The target is FlbD, a flagellar protein from Bacillaceae, and the sequence here may cover just one domain.

Target sequence: MMELTKLNGRPFVLNTTLIEQVEAAPDTTITLLNGNKIVVRESISEVMDLAERFYRRTWIPASRKGENA

Starting antibody Fv: VH: EVQLVESGGGLVQPGGSLKLSCAASGFTFSKYSMNWVRQAPGKGLEWVARIFPKELDSDTYYADSVKDRFTISRDDSKNTAYLQMNNLKTEDTAVYYCARYPRSPYEKSAYWGQGTLVTVSS VL: QTVVTQEPSLTVSPGGTVTLTCGSSTGAVTDDDDANWVQQKPGQAPRGLIGSTSNRLSGTPARFSGSLLGGKAALTLSGVQPEDEAEYYCLLRDYGTYVFGGGTKLTVL

Here is the predicted structure of the unmutated complex.
Amino acid sequence: MMELTKLNGRPFVLNTTLIEQVEAAPDTTITLLNGNKIVVRESISEVMDLAERFYRRTWIPASRKGENA
Amino acid sequence: EVQLVESGGGLVQPGGSLKLSCAASGFTFSKYSMNWVRQAPGKGLEWVARIFPKELDSDTYYADSVKDRFTISRDDSKNTAYLQMNNLKTEDTAVYYCARYPRSPYEKSAYWGQGTLVTVSS
Amino acid sequence: QTVVTQEPSLTVSPGGTVTLTCGSSTGAVTDDDDANWVQQKPGQAPRGLIGSTSNRLSGTPARFSGSLLGGKAALTLSGVQPEDEAEYYCLLRDYGTYVFGGGTKLTVL
């Protein structure tokens, strides 16, 4: 789970595993696995950081040299 | 070739209403945000409003100076964006441009219309 | 609310180099602000020059370059030509909205 902010400033929580892609067009737009799109205030780099922290803490450790992820 | 053509400008009294059109051609209109930008006589550019593509529910955003008085809309079947201007004030006097900004670092074009003059005067 | 600040005017000799800057009242300008540079000559519609901070748009001469410099967006003209005399506007993204700077009048003498 990650906390994000809609363009109108309203916070929400997204299941991180539902993200298919993230692009800036120029506003950061998250495409979900079901095809739905959400535009957020966070930059691409901020979304990536939040996703990395989620995977590091809960499910999938960051890749280590010589180990399967 | 990409073209943006504004129309609907004119003379209107304070408190009046006017609707501008931006007819687009030469690109897939439904995939782009569209913007209105104005320029008062002798002044700089002021961004007015933006409407998102249909896939983002055509969400709209406004400058504080026009919020609650202006409404941007689009009709993707006509490749046209609109600006409904209500309760017009003399400070709304300007040339109104429609514009399509680049969506990404990979897009090499921005487009501007020729502008349409709106004069708000008693 | 957000104020975008540009130099009101600058002067440069033909063949010279000049840098126009674009600052934001909310803090340092980054790539996320999606800085765009727009040229306007008297009596003409605006023309886009640079998007996404440094992306030279089609038809923009190579002497124009965009960058981030000292927490501001910057437009650098190297080898300035007389036809570069114009007003230059910076445009920054602000959470779905945009804000123009006041514009810089560039004089080529």

The site on FlbD comprises a loop of Ala25, Pro26 and Asp27, the loop residues Leu7, Arg41 and Ser43, and the strand residues Ala24, Thr29, Lys37 and Val39. Antibody residues are marked VH or VL and numbered sequentially along each chain; unmarked residues are the target's. Every structure and outcome here comes from computed models of the complex, not from measurement.

## Candidate 1

What happens when VL tyrosine 98 is mutated to isoleucine in CDR-L3?

Prediction: Modelled affinity decreases relative to the starting design, which remains the running best. The tyrosine only grazes Pro26, yet with isoleucine the antibody cannot be placed reliably. So slight a contact does not explain the loss.

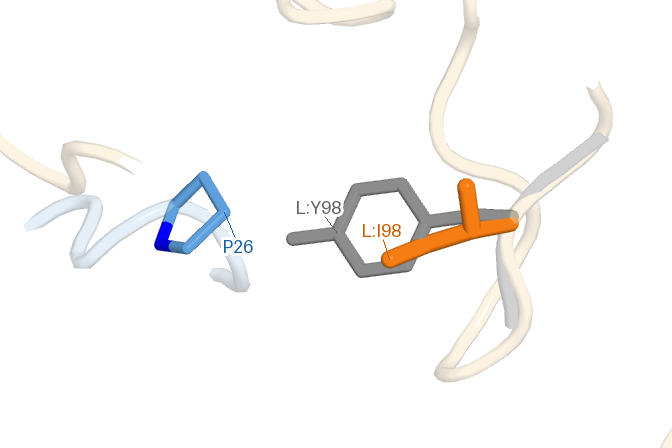
VL tyrosine 98 (gray) to isoleucine (orange), overlaid on the earlier pose, with target Pro26 in blue. These views use one predicted model apiece and draw its polar contacts as dashes; the discussion ignores those that don't recur across predictions.

## Candidate 2

How does VL aspartate 34 to asparagine, in CDR-L1, fare?

Prediction: Computed affinity increases greatly, and this becomes the running best. Both side chains rest against Pro26. Asparagine keeps the shape but drops the charge, probably making it less costly to shield from water beside the nonpolar proline ring.

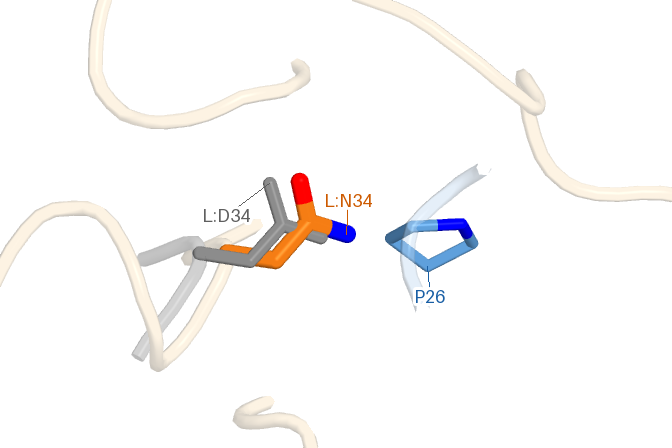
VL aspartate 34 to asparagine, with target Pro26.

## Candidate 3

What follows from mutating VL arginine 93 to leucine in CDR-L3?

Prediction: Expected affinity increases, so the mutation is carried forward. Leucine gives up arginine's salt bridge to Asp27 but still lies against Pro26 and Asp27. A compact hydrophobic fit appears to be worth more here than the charge pair.

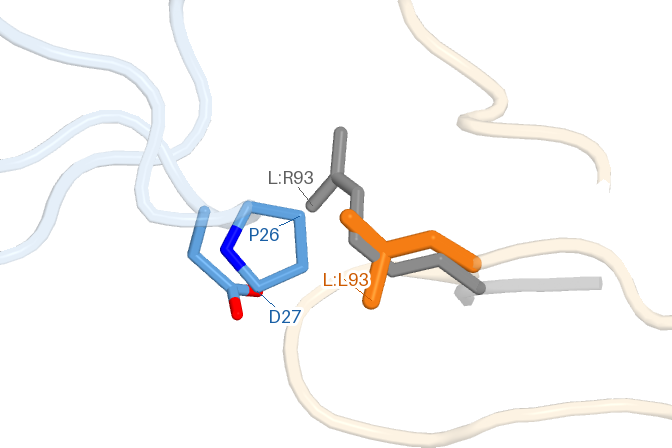
VL arginine 93 to leucine, with target Pro26 and Asp27.

## Candidate 4

What is the effect of VL glycine 96 to leucine, in the same loop?

Prediction: There is a large decrease in predicted affinity. The glycine backbone hydrogen-bonds to Asp27, whereas the leucine candidate finds no convincing binding position. Leucine may crowd the site or disfavor a backbone shape that glycine adopts easily.

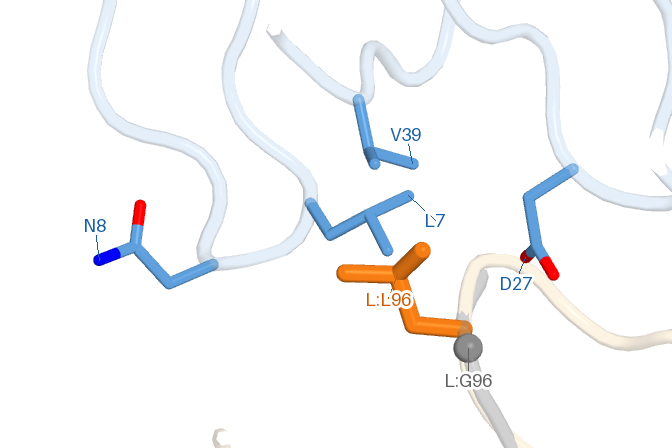
VL glycine 96 to leucine, overlaid on the earlier pose, with target Leu7, Asn8, Asp27 and Val39.

## Candidate 5

What does VL asparagine 34 to glycine do in CDR-L1?

Prediction: Modelled affinity decreases, and asparagine stays. Glycine loses the contact with Pro26 and forms no lasting replacement. Taken with the aspartate result, this suggests that the position needs a side chain that is both neutral and able to reach the proline.

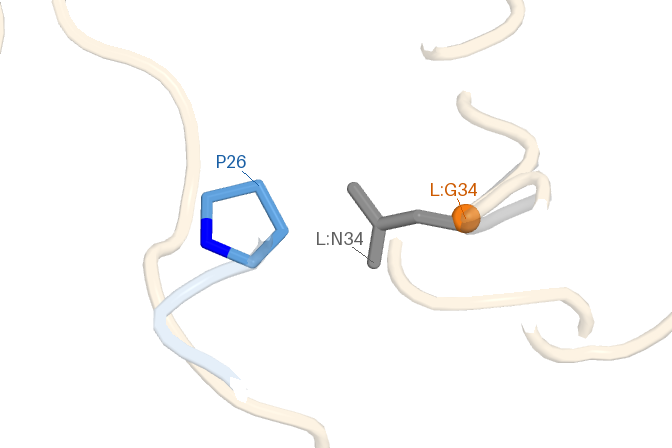
VL asparagine 34 to glycine, with target Pro26.

## Candidate 6

How does the design respond to VL leucine 93 to tyrosine?

Prediction: Its computed affinity decreases, so leucine is retained. Tyrosine keeps the contacts with Pro26 and Asp27 and adds a hydrogen bond to Asp27, but the VL Gly96 backbone loses its own bond to that residue. The larger ring may disturb the local fit.

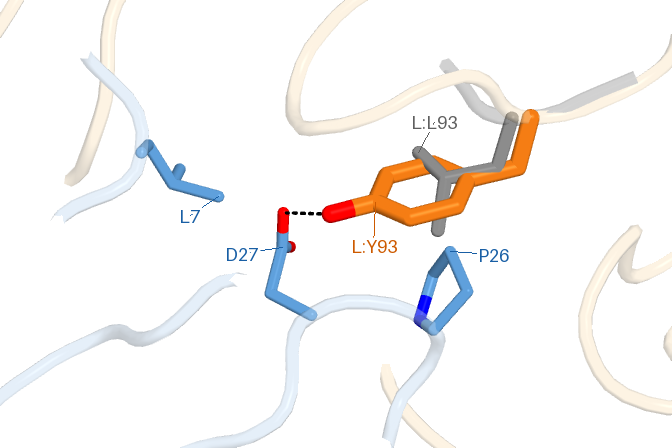
VL leucine 93 to tyrosine, with target Leu7, Pro26 and Asp27.

## Candidate 7

What comes of VL tyrosine 95 to arginine in CDR-L3?

Prediction: Expected affinity is about unchanged, and the running best keeps tyrosine. Arginine also leans on Arg41, but it brings two positive charges together, and the VL Gly96 hydrogen bond to Asp27 disappears. The contacts leave unclear why this costs so little.

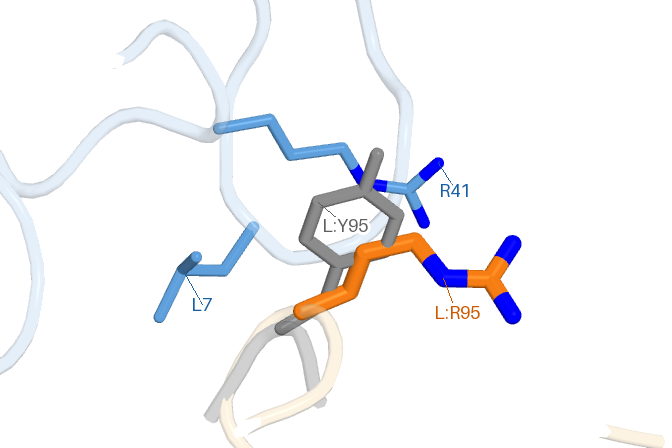
VL tyrosine 95 to arginine, with target Leu7 and Arg41.

## Candidate 8

What about VL tyrosine 95 to methionine?

Prediction: This mutation decreases predicted affinity. Methionine still touches Arg41, so contact alone seems insufficient. Tyrosine and arginine both have flat groups that could stack against the guanidinium of Arg41, and methionine has none.

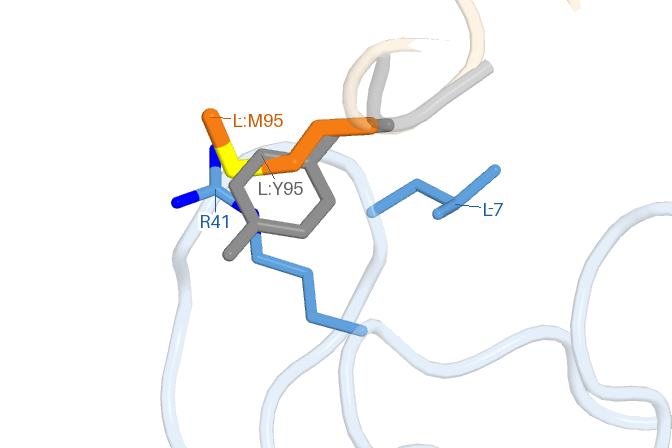
VL tyrosine 95 to methionine, with target Leu7 and Arg41.

## Candidate 9

What happens with VH glutamate 55 to lysine in CDR-H2?

Prediction: Modelled affinity decreases. Glutamate sits against Lys37, but with lysine the antibody binds in a different pose. There the new side chain hydrogen-bonds to the Glu3 backbone, touches Glu42 and Leu50, and forms a salt bridge with Glu42. Repulsion from Lys37 may disfavor the original arrangement.

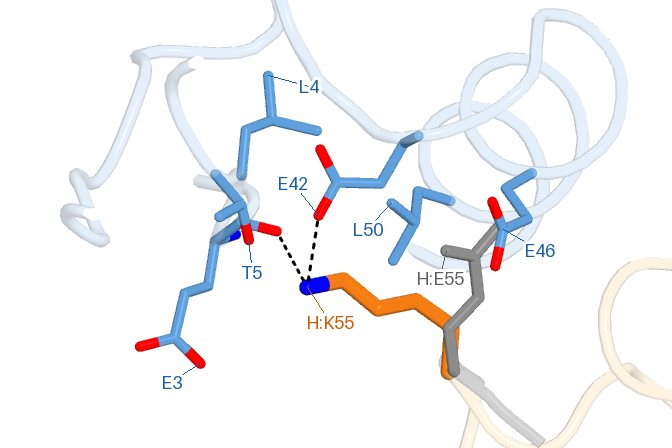
VH glutamate 55 to lysine, with the earlier antibody overlaid on the new pose and target residues including Glu3, Glu42 and Leu50.

## Candidate 10

How does VL tyrosine 95 to aspartate, in CDR-L3, turn out?

Prediction: Computed affinity decreases sharply. Tyrosine lies against Arg41, and although aspartate could in principle pair with that charge, no dependable complex emerges. A broad side chain seems to matter more here than an opposite charge.

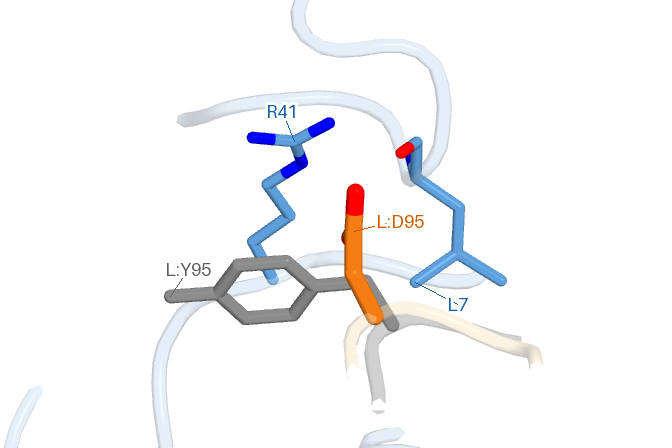
VL tyrosine 95 to aspartate, overlaid on the earlier pose, with target Leu7 and Arg41.

## Candidate 11

What is the result of VH arginine 50 to valine in CDR-H2?

Prediction: A large decrease in expected affinity follows. Arginine forms a salt bridge with Asp27, which short, nonpolar valine cannot supply, and the antibody's placement becomes uncertain. That bridge probably anchors the target loop.

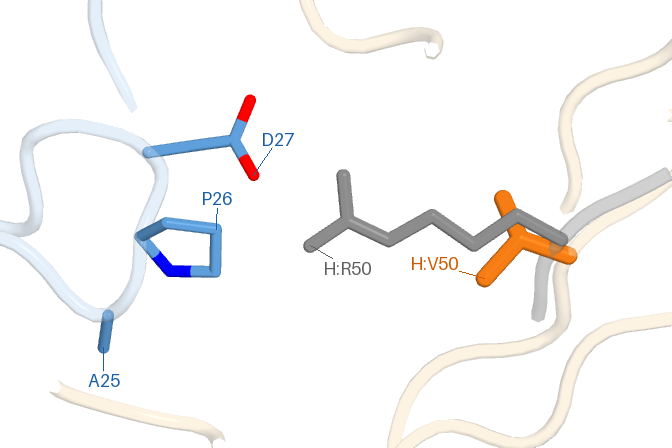
VH arginine 50 to valine, overlaid on the earlier pose, with target Ala25, Pro26 and Asp27.

## Candidate 12

What does VH arginine 50 to tyrosine do?

Prediction: It greatly decreases modelled affinity. Tyrosine is longer than valine and can donate a hydrogen bond, yet the complex has no well-defined arrangement. Bulk and a hydroxyl apparently cannot replace the charged link to Asp27.

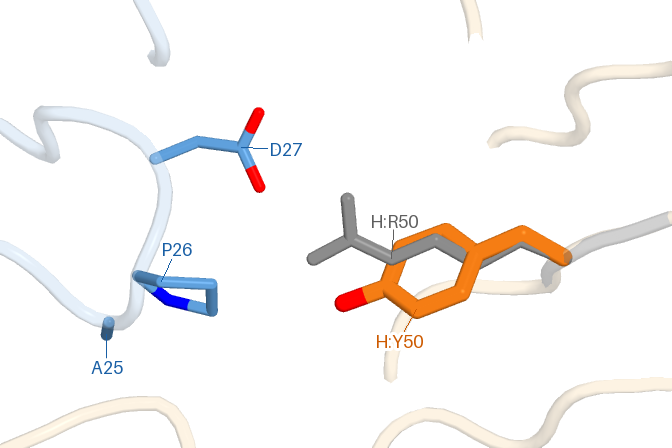
VH arginine 50 to tyrosine, overlaid on the earlier pose, with target Ala25, Pro26 and Asp27.

## Candidate 13

How does VH phenylalanine 52 to asparagine, in CDR-H2, fare?

Prediction: The decrease in computed affinity is large. The phenyl ring spans Leu7, Asp27 and Val39, and with asparagine no trustworthy pose is found. A small polar amide is probably a poor partner for the hydrophobic Leu7 and Val39.

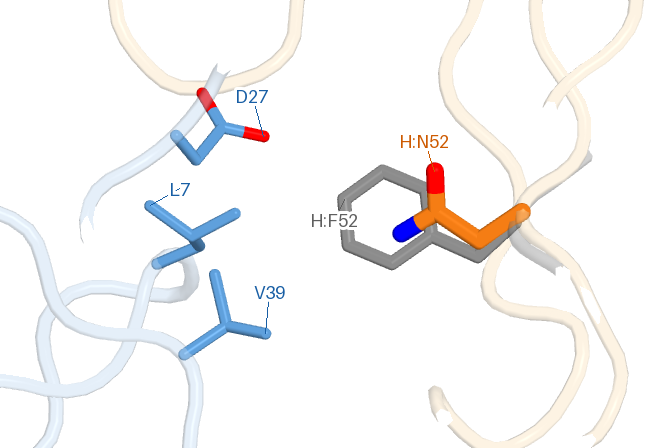
VH phenylalanine 52 to asparagine, with target Leu7, Asp27 and Val39.

## Candidate 14

What follows from VL tyrosine 98 to glutamate in CDR-L3?

Prediction: Expected affinity decreases steeply. Tyrosine merely brushes Pro26, but glutamate, like isoleucine, leaves the binding position in doubt. The ring may support the antibody's own loops, a role that the target contacts would not reveal.

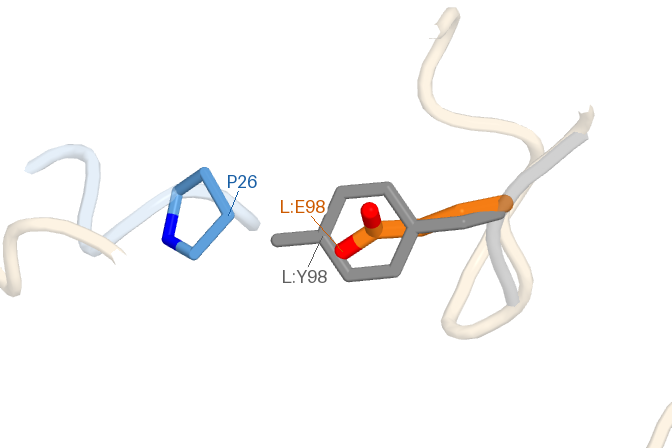
VL tyrosine 98 to glutamate, with target Pro26.

## Candidate 15

What is the effect of VH arginine 50 to lysine in CDR-H2?

Prediction: Modelled affinity decreases greatly. The positive charge survives, yet the complex bridged to Asp27 gives way to an uncertain one. Together with valine and tyrosine, this points to a need for arginine's reach and its forked hydrogen-bonding group.

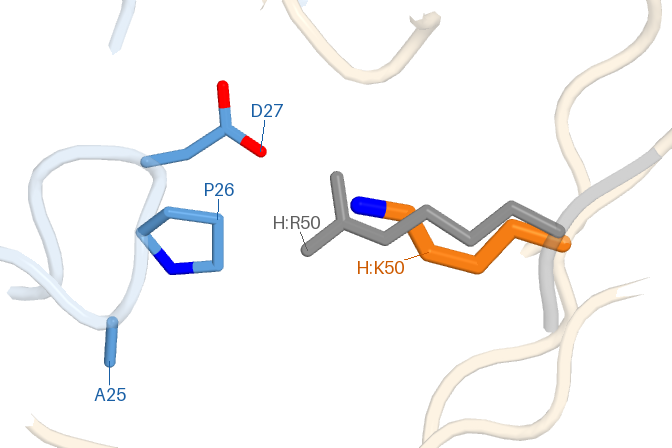
VH arginine 50 to lysine, with target Ala25, Pro26 and Asp27.

## Candidate 16

What comes of VH proline 105 to lysine in CDR-H3?

Prediction: An increase in predicted affinity makes this the running best. Neither residue touches FlbD consistently, so direct contacts do not explain the gain. A change in loop flexibility or overall charge might contribute.

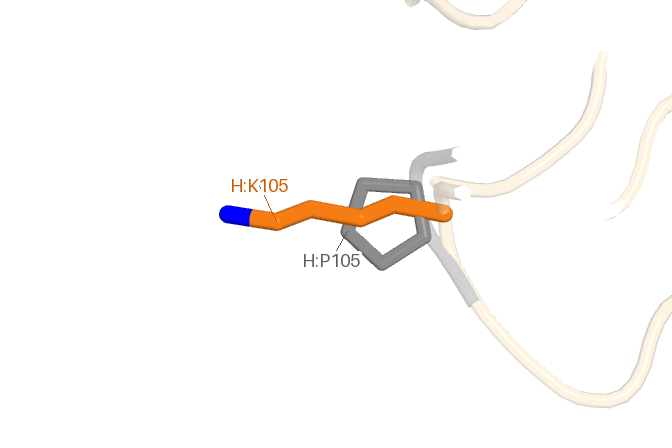
VH proline 105 to lysine, with no target residue near enough to draw.

## Candidate 17

With VH Lys105 in place, what does VL tyrosine 95 to aspartate do?

Prediction: Computed affinity again decreases sharply. Replacing the ring that meets Arg41 still leaves no credible pose, suggesting that the CDR-H3 mutation does not relax the needs of this position.

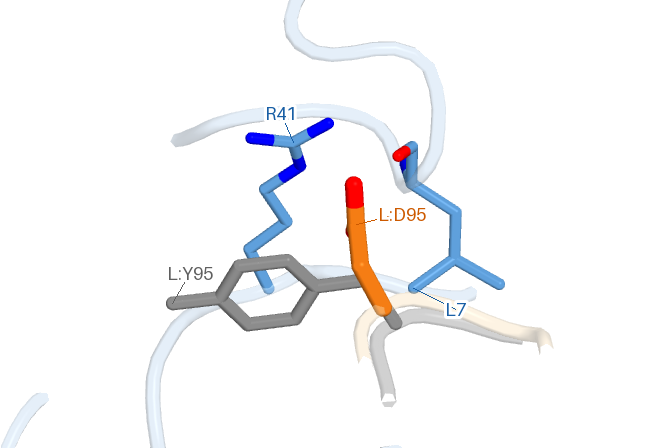
VL tyrosine 95 to aspartate, overlaid on the earlier pose, with target Leu7 and Arg41.

## Candidate 18

How does VH phenylalanine 52 to isoleucine, in CDR-H2, turn out?

Prediction: Expected affinity shows a large decrease. Isoleucine maintains none of the ring's contacts with Leu7, Asp27 and Val39, and a regained contact between VL Asp32 and Ser43 does not compensate. Since polar and aliphatic replacements both fare badly, the ring's size and flatness probably matter.

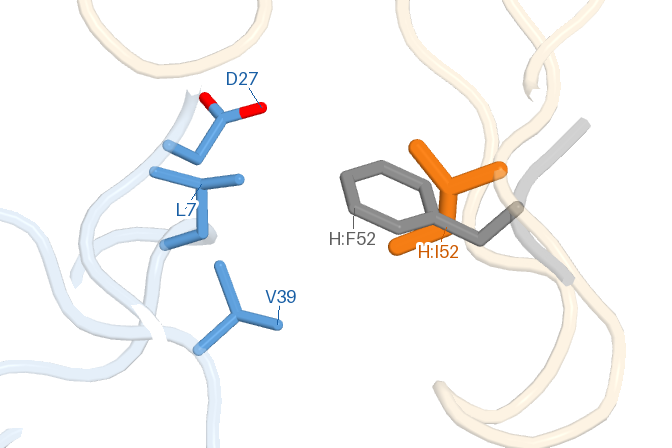
VH phenylalanine 52 to isoleucine, with target Leu7, Asp27 and Val39.

## The overall best

Candidate 16 is the best design, with a large increase in predicted affinity over the start and a confidently modelled interface. It combines VL aspartate 34 to asparagine, VL arginine 93 to leucine and VH proline 105 to lysine.

Final sequence: VH: EVQLVESGGGLVQPGGSLKLSCAASGFTFSKYSMNWVRQAPGKGLEWVARIFPKELDSDTYYADSVKDRFTISRDDSKNTAYLQMNNLKTEDTAVYYCARYPRSKYEKSAYWGQGTLVTVSS VL: QTVVTQEPSLTVSPGGTVTLTCGSSTGAVTDDDNANWVQQKPGQAPRGLIGSTSNRLSGTPARFSGSLLGGKAALTLSGVQPEDEAEYYCLLLDYGTYVFGGGTKLTVL

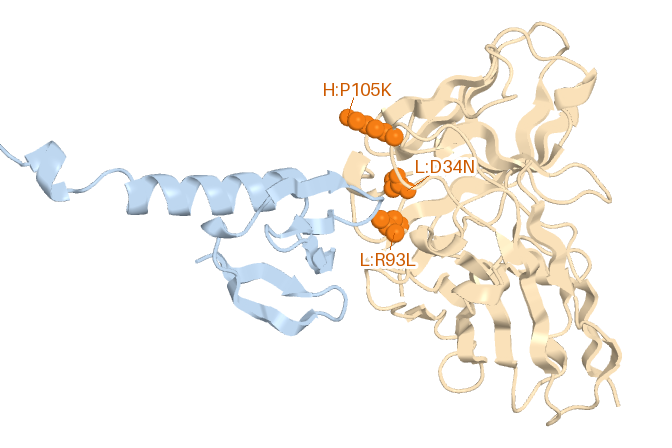
The whole final complex, with FlbD pale blue, the antibody pale orange and the mutated side chains as orange spheres.

## What does FlbD want from a binder?

The predictions favor a close grip on Pro26 and Asp27. Asp27 takes a salt bridge from VH Arg50 and a backbone hydrogen bond from VL Gly96, while Pro26 suits the neutral VL Asn34 and VL Leu93. Nearby, they favor the aromatic VH Phe52 across Leu7 and Val39, a large, flat-ended side chain such as VL Tyr95 against Arg41, and VH Glu55 beside Lys37. VH Leu56 and VH Tyr61 also touch the site but are untested. VL Tyr98 and VH Lys105 are preferred despite little or no steady contact.

The models argue against replacing VH Arg50, even with lysine, removing the rings of VH Phe52 or VL Tyr98, adding bulk at VL Gly96, reversing the charge of VH Glu55, or pressing charged side chains against Pro26. An extra hydrogen bond or salt bridge is no guarantee of higher predicted affinity if it unsettles the existing fit.